The target is a type II toxin-antitoxin system RelE/ParE family toxin from Chitinophagaceae.

Target sequence: MAHTIVITPFAHNDEYEAYTWYEEQRIGLGEELLKELETAYQKISNNPEHYSFIDERKELRDFLIHRFPYLVVYRINGNTVEIIAVHHGKKHPSKKHGDKK

Starting nanobody, numbered sequentially along the chain: QVQLQESGGGSVQAGGSLRLSCVASGSDFGFYRIDWYRQAPGKQRELVAGIRGSGSTKYGDFVKGRFTISRDNAKNTVYLQMDSLKPEDTAVYYCAAGLPLSPAGQYLYWGHGTQVTVSS

Predicted complex (target, then binder):
Amino acid sequence: MAHTIVITPFAHNDEYEAYTWYEEQRIGLGEELLKELETAYQKISNNPEHYSFIDERKELRDFLIHRFPYLVVYRINGNTVEIIAVHHGKKHPSKKHGDKK
Amino acid sequence: QVQLQESGGGSVQAGGSLRLSCVASGSDFGFYRIDWYRQAPGKQRELVAGIRGSGSTKYGDFVKGRFTISRDNAKNTVYLQMDSLKPEDTAVYYCAAGLPLSPAGQYLYWGHGTQVTVSS
């Protein structure tokens, strides 16, 4: 049974920044990024406990999206998956406090 | 921040076609999910078609392949091509913009609407 996805304001800003960066590289590439993010959110929603923890308190997990070097940082809260951050993997290889924004 | 302006409405005979446009201010229009809604007198507003930032589309059940949503990010415009129009398609058509991956029904901006009238 799929979990409900909730995207935090911080994660929305990350999505916008990633989209904008790729559109500057090639028109249409940001759209491709959003498509891969949507696929990633669906995979997380369907099996959110499958992916590894990234923090000492075992509250946050990450997911490397297809084709792009971005990590989706999320946590599970009951039947809800909260998308906390979407970060470039090389710039943010581990995000222990990506939800503070 | 984003203002939406619909155009392309008008009167047409049943079986005819119209192309609606939703033009937005802002270079980042392609980021937002853009949905078309319609509202006929005495009825609730209903989803016609939507296009997400990912490029994914969806359509209301009543559309049944008669309408096509598309977008041109260079022109900050989303189009609704309406073919095989029926009198029951008569309504005010609105475009709305929301965050790209949020659930449907969460919109930040709405246009003013454009009238579509289909005569039998």

None of these binders was made or assayed, so all structures and effects on binding are predictions.

## Design 1

Gly53Ser/Pro100Gly/Leu101Val, in CDR2 and CDR3 of the nanobody, underperforms the starting sequence in silico. Neither sequence is placed on the target with confidence, so there are no contacts to explain the difference. The starting sequence remains the reference.

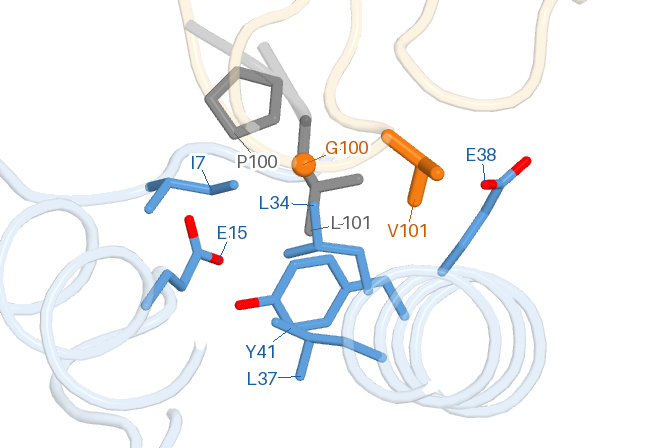
Leu101Val and Pro100Gly, with old side chains in gray, new ones in orange and target residues, including Leu34, Leu37, Glu38 and Tyr41, in blue. Dashes in these pictures mark polar contacts in a single prediction; the text follows the consensus of the predictions, so the two can differ.

## Design 2

With Leu108Pro in CDR3, the nanobody is predicted to bind far more tightly. A defined complex now emerges, in which Pro108 rests against target His12. Proline restricts the backbone, so it may help by holding CDR3 in a suitable shape as well as through this contact. This design becomes the reference.

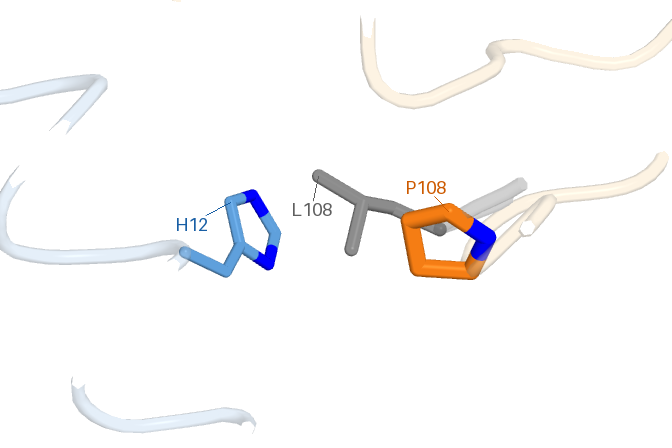
Leu108Pro beside target His12, with the old binder superimposed on the new pose.

## Design 3

Phe31Tyr/Leu99Tyr/Pro100Glu is predicted to be strongly deleterious and is not kept. In CDR1, Tyr31 retains the phenylalanine's contacts with target Glu15, Tyr16, Tyr19 and Leu34, adding His12 and a hydrogen bond to Glu15. In CDR3, Tyr99 keeps target His12 but loses Ile7, while Glu100 only grazes the target Leu34 that proline lay against. The backbone of binder Gly30 also loses its hydrogen bond to target Tyr19. A carboxylate may be unwelcome beside a nonpolar surface, but no mutation is isolated here.

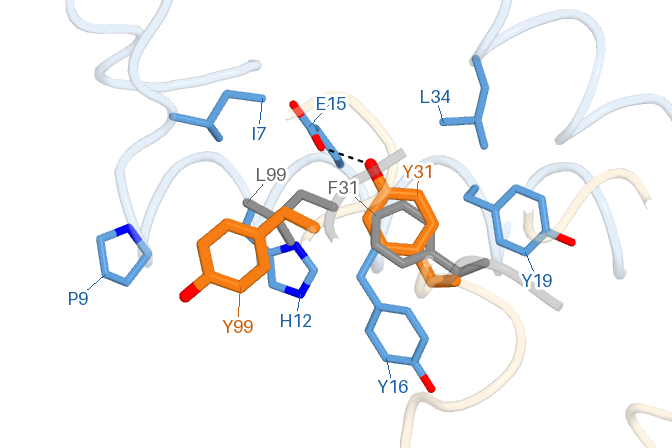
Phe31Tyr and Leu99Tyr with target Ile7, His12, Glu15, Tyr16, Tyr19 and Leu34.

## Design 4

Predicted binding is much weaker with Ser102Pro, so the reference stands. The CDR3 serine only brushes target Ile5 and Ile7, whereas proline lies against Glu38. Binder Asp28 gains a hydrogen bond to target Tyr16, but binder Tyr32 loses its hold on target His12 and Tyr16. A rigid residue here may bend the loop in a way that unsettles CDR1.

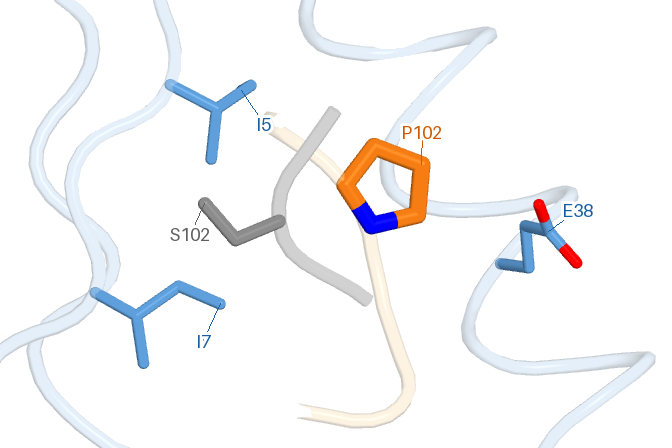
Ser102Pro with target Ile5, Ile7 and Glu38.

## Design 5

Phe31Tyr/Leu99Tyr/Pro100Leu outperforms the reference in silico and replaces it. The pose shifts. Leu100 leaves proline's site at target Leu34, packs against His12, Tyr16 and Tyr19, and forms a backbone hydrogen bond to His12. Tyr31 moves off target Glu15, Tyr19 and Leu34 to lie along His12, Asn13 and Tyr16, hydrogen bonding to Asn13 and, through its backbone, to His12. Tyr99 keeps leucine's contacts with target Ile7 and His12, and binder Arg52 gains a salt bridge with target Glu31.

Design 3 differs only at position 100, so leucine is clearly preferred to glutamate there, probably because it suits the aromatic face of this target helix.

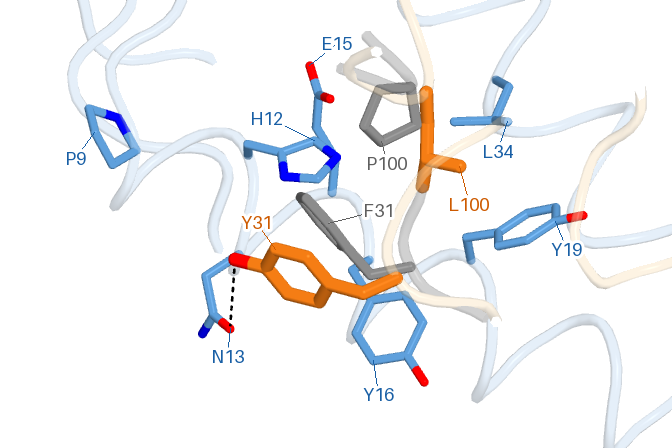
Phe31Tyr and Pro100Leu with target His12, Asn13, Tyr16, Tyr19 and Leu34, the old binder superimposed on the new pose.

## Design 6

Leu100Ile makes the nanobody far less likely to bind, by the model, and is dropped. Leucine engages target His12, Tyr16 and Tyr19, but isoleucine holds no lasting contact. Binder Tyr31 also loses its hydrogen bonds to target His12 and Asn13 and turns to Glu15. Since the two side chains are isomers, shape appears to matter more than hydrophobicity alone.

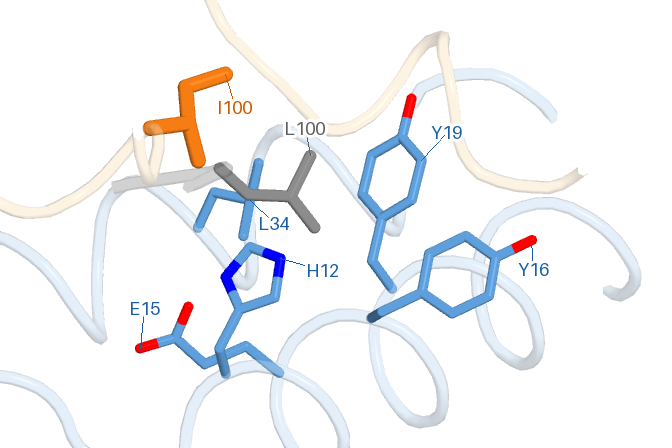
Leu100Ile with target His12, Glu15, Tyr16, Tyr19 and Leu34.

## Design 7

Tyr31Phe/Arg52Tyr/Tyr99Asn underperforms by a wide margin in silico, leaving the reference unchanged. The model no longer settles on a complex. The mutations remove the hydroxyl that bonds to target Asn13, the CDR2 charge that pairs with target Glu31, and the ring that covers target Ile7 and His12. Their separate costs cannot be read from this design.

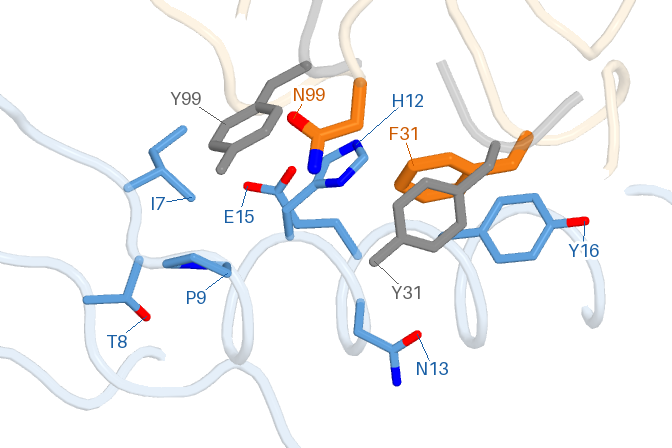
Tyr31Phe and Tyr99Asn near target Ile7, His12, Asn13 and Tyr16, with the variant overlaid on the earlier pose.

## Design 8

Ser54Asn/Ser56Glu/Tyr99Val is predicted to bind much more weakly and is discarded. No reliable pose remains. In the reference, CDR2 Ser54 hydrogen bonds to target Tyr19 and Glu31, and Ser56 lies against Glu31. Asparagine could crowd this site and glutamate could repel Glu31, but the loss of binder Tyr99 might equally be responsible.

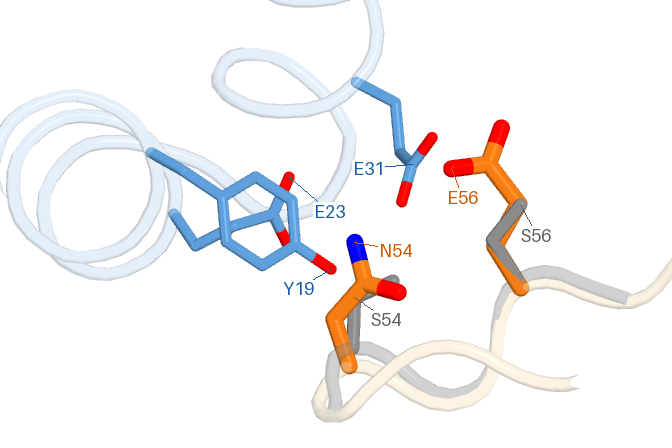
Ser54Asn and Ser56Glu near target Tyr19, Glu23 and Glu31, with the variant overlaid on the earlier pose.

## Design 9

Tyr99Leu alone is predicted to be highly deleterious and is not adopted. Tyrosine packs against target Ile7 and His12, while the leucine variant cannot be placed with confidence. Leucine reached both residues before the pose shifted in design 5, which suggests that the present arrangement needs the broader aromatic ring.

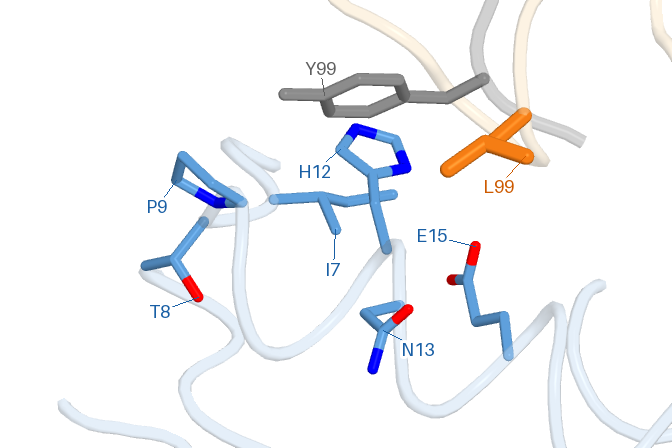
Tyr99Leu with target Ile7, Thr8, Pro9 and His12.

## Design 10

Predicted binding is stronger with Leu101Ile, which is carried forward as the new reference. Both CDR3 side chains sit against Leu34, Leu37, Glu38 and Tyr41, a largely nonpolar patch on a second target helix. The unchanged contacts do not explain the gain, although isoleucine may fit the patch more closely or stiffen the loop.

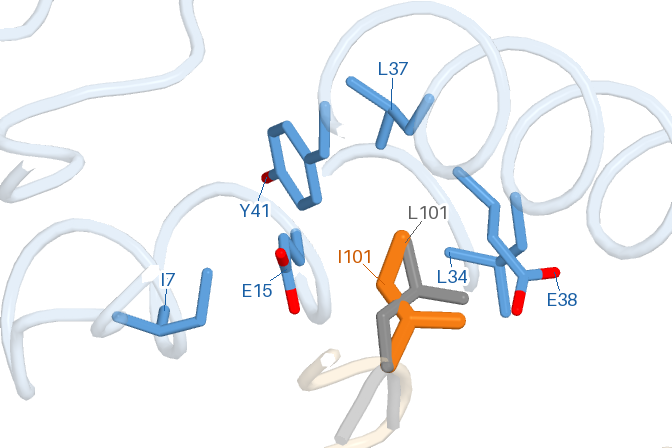
Leu101Ile with target Leu34, Leu37, Glu38 and Tyr41.

## Design 11

Tyr31Phe/Tyr99Leu/Ile101Leu falls far below the reference in silico and is set aside. It has no well-defined pose, so the former contacts around target His12 and Leu34 cannot be followed. Design 9 already combined Leu99 with Leu101 and fared similarly, so Tyr31Phe is not needed to explain the result.

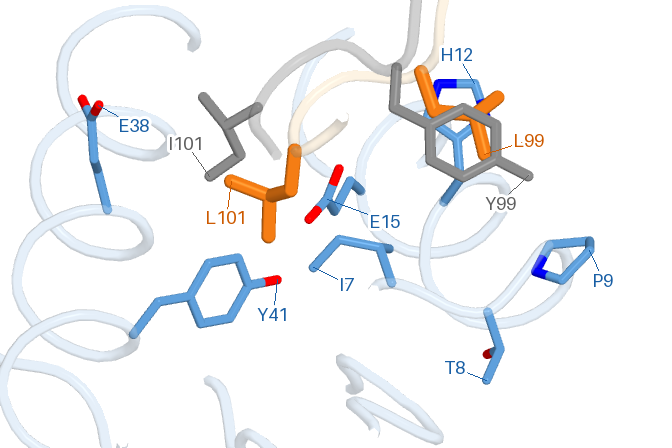
Ile101Leu and Tyr99Leu near target Ile7, His12, Glu38 and Tyr41, with the variant overlaid on the earlier pose.

## Design 12

On its own, Tyr31Phe is predicted to be neutral, and the reference keeps tyrosine. Phenylalanine preserves the packing against target His12, Asn13 and Tyr16 and the backbone hydrogen bond to His12, losing only the bond to Asn13. The hydroxyl therefore appears dispensable.

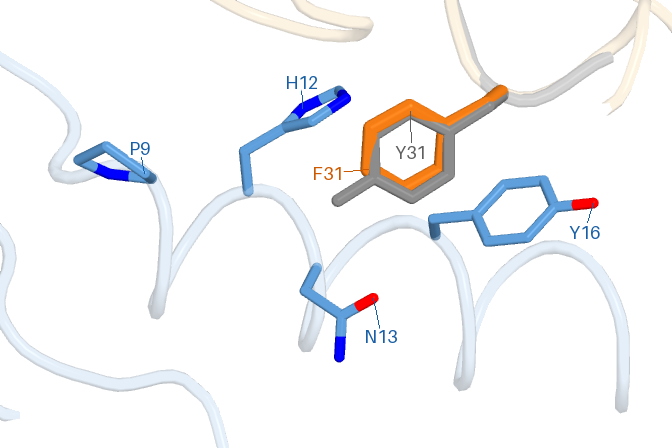
Tyr31Phe with target Pro9, His12, Asn13 and Tyr16.

## Design 13

With Leu100Arg, the model rates binding as much less likely, and leucine is retained. The pose shifts, and arginine gives up target His12, Tyr16 and Tyr19 for a salt bridge with Glu31 and contact with Leu34. Binder Tyr31 also comes away from target His12 and Asn13. The new charge pair apparently cannot make up for the vacated aromatic site.

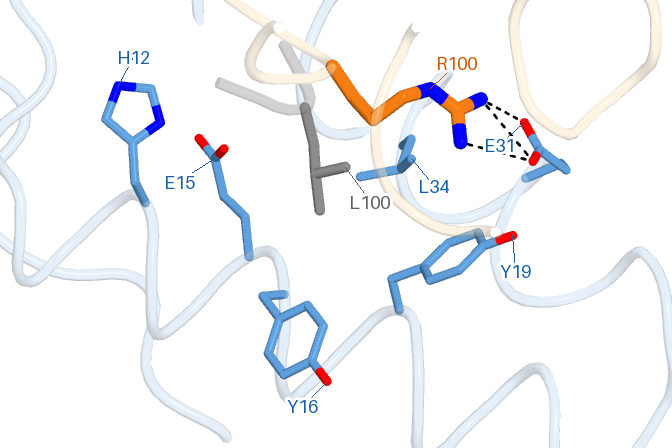
Leu100Arg with target His12, Tyr16, Tyr19, Glu31 and Leu34.

## Design 14

Tyr31Phe/Leu100Pro/Pro103Thr is predicted to bind far more weakly and is not pursued. In a shifted pose, Pro100 returns to target Leu34, and Phe31 spreads onto Glu15, Tyr19 and Leu34, much as in design 2. Thr103 trades proline's packing on target Ile5 and Tyr41 for hydrogen bonding to the Ile5 backbone. Binder Arg52 switches its salt bridge from target Glu31 to Glu38. Losing Leu100 is a plausible cause, though it is not isolated.

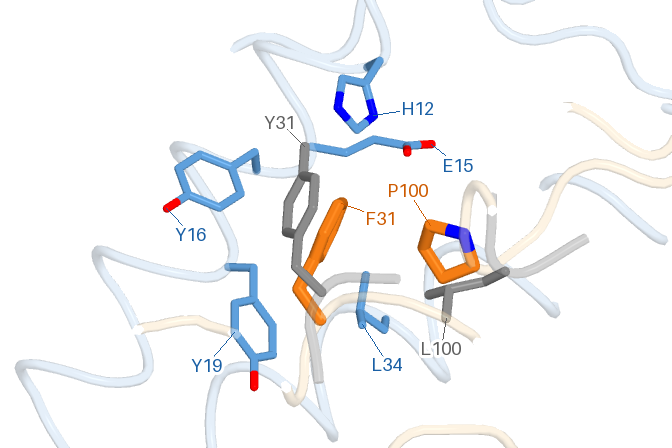
Tyr31Phe and Leu100Pro with target His12, Tyr16, Tyr19 and Leu34, the old binder superimposed on the new pose.

## Design 15

Asp28Asn in CDR1 leaves predicted binding about the same, and the reference is kept. Both side chains hydrogen bond to target Tyr16, so this contact does not seem to need a charge.

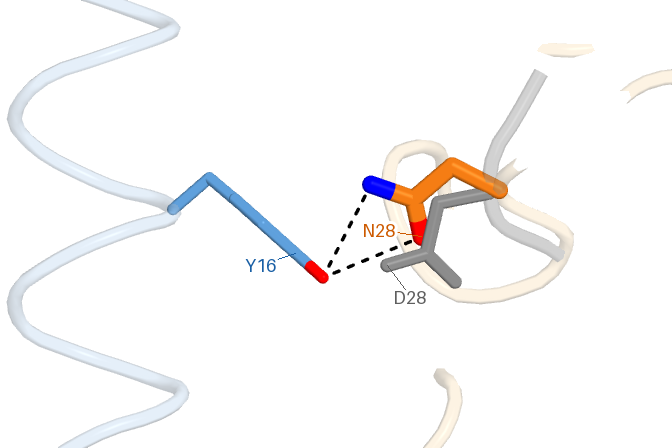
Asp28Asn beside target Tyr16.

## Design 16

Pro103Thr performs on a par with the reference in silico and is not carried forward. Proline lies against target Ile5 and Tyr41, whereas threonine only skims Glu38 and Gln42. That packing seems to contribute little. With Tyr31Phe also neutral alone, Leu100Pro becomes the likeliest source of the loss in design 14.

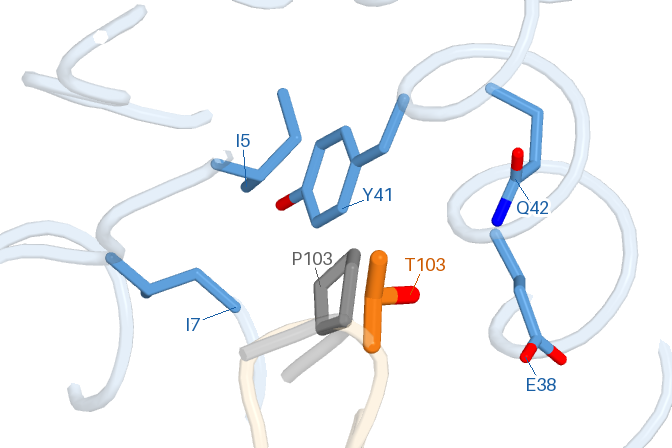
Pro103Thr with target Ile5, Glu38, Tyr41 and Gln42.

## Design 17

Tyr99Leu, now alongside Ile101, is predicted to be severely deleterious, so tyrosine stays. Once the ring on target Ile7 and His12 is gone, the pose again becomes uncertain. Isoleucine at position 101 evidently does not compensate.

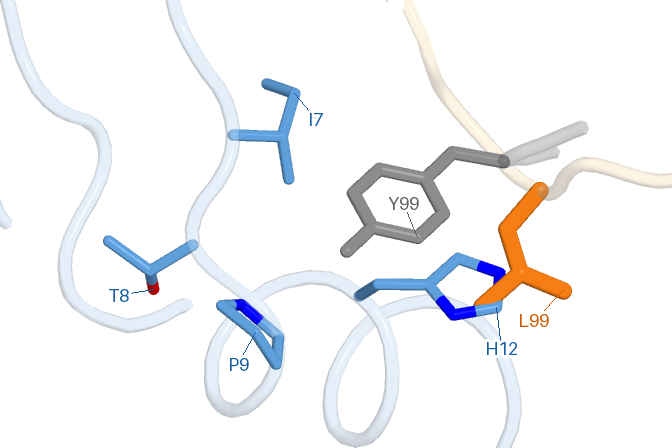
Tyr99Leu near target Ile7, Thr8, Pro9 and His12, with the variant overlaid on the earlier pose.

## Design 18

Leu100Met underperforms markedly in silico, and the reference holds. Methionine keeps the backbone hydrogen bond to target His12 and the packing on Tyr16 and Tyr19, but its side chain exchanges His12 for Leu34. So modest a change only partly explains the large loss. The flexible, unbranched chain may fill the site less well than leucine.

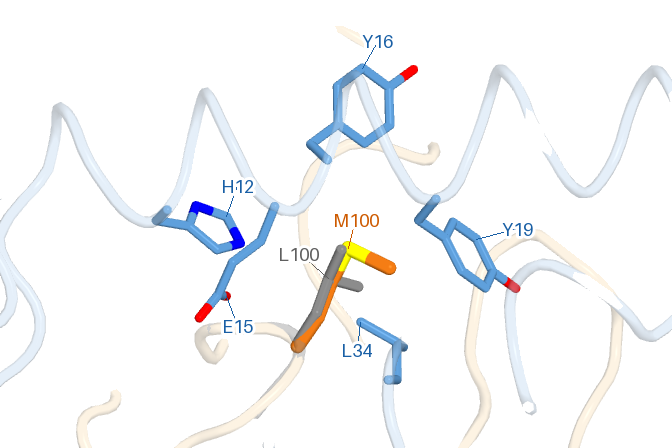
Leu100Met with target His12, Tyr16, Tyr19 and Leu34.

## What the predictions favor

The best overall is design 10, which carries Phe31Tyr/Leu99Tyr/Pro100Leu/Leu101Ile/Leu108Pro. It has a confidently modelled interface and is predicted to bind far more tightly than the starting nanobody.

Its sequence is: QVQLQESGGGSVQAGGSLRLSCVASGSDFGYYRIDWYRQAPGKQRELVAGIRGSGSTKYGDFVKGRFTISRDNAKNTVYLQMDSLKPEDTAVYYCAAGYLISPAGQYPYWGHGTQVTVSS

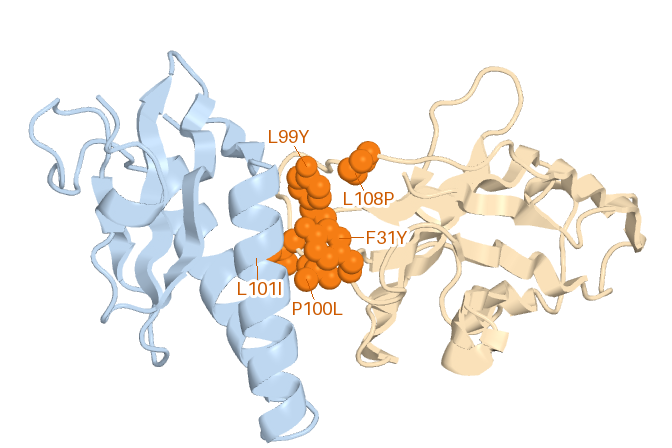
The final complex, with the target in pale blue, the binder in pale orange and side chains that differ from the start as orange spheres.

The predictions favor a binder that surrounds target His12 and covers the neighboring nonpolar surface with closely fitted side chains. CDR3 carries much of this: tyrosine at 99 against target Ile7 and His12, leucine at 100 against His12, Tyr16 and Tyr19, and isoleucine at 101 against Leu34, Leu37, Glu38 and Tyr41. Proline at 108 brings a large predicted gain but is not among the final contacts, which suggests a role in shaping the loop.

In CDR1, either tyrosine or phenylalanine serves at 31, and either aspartate or asparagine at 28. In CDR2, Arg52 and Ser54 offer a positive charge and a small polar group to target Glu31, although neither is tested alone. Position 103 tolerates threonine.

The model disfavors proline at 102, leucine at 99 in the final arrangement, and every tested alternative to Leu100, whether charged or similarly hydrophobic. A new salt bridge or hydrogen bond is no reason to give up the packing around target His12.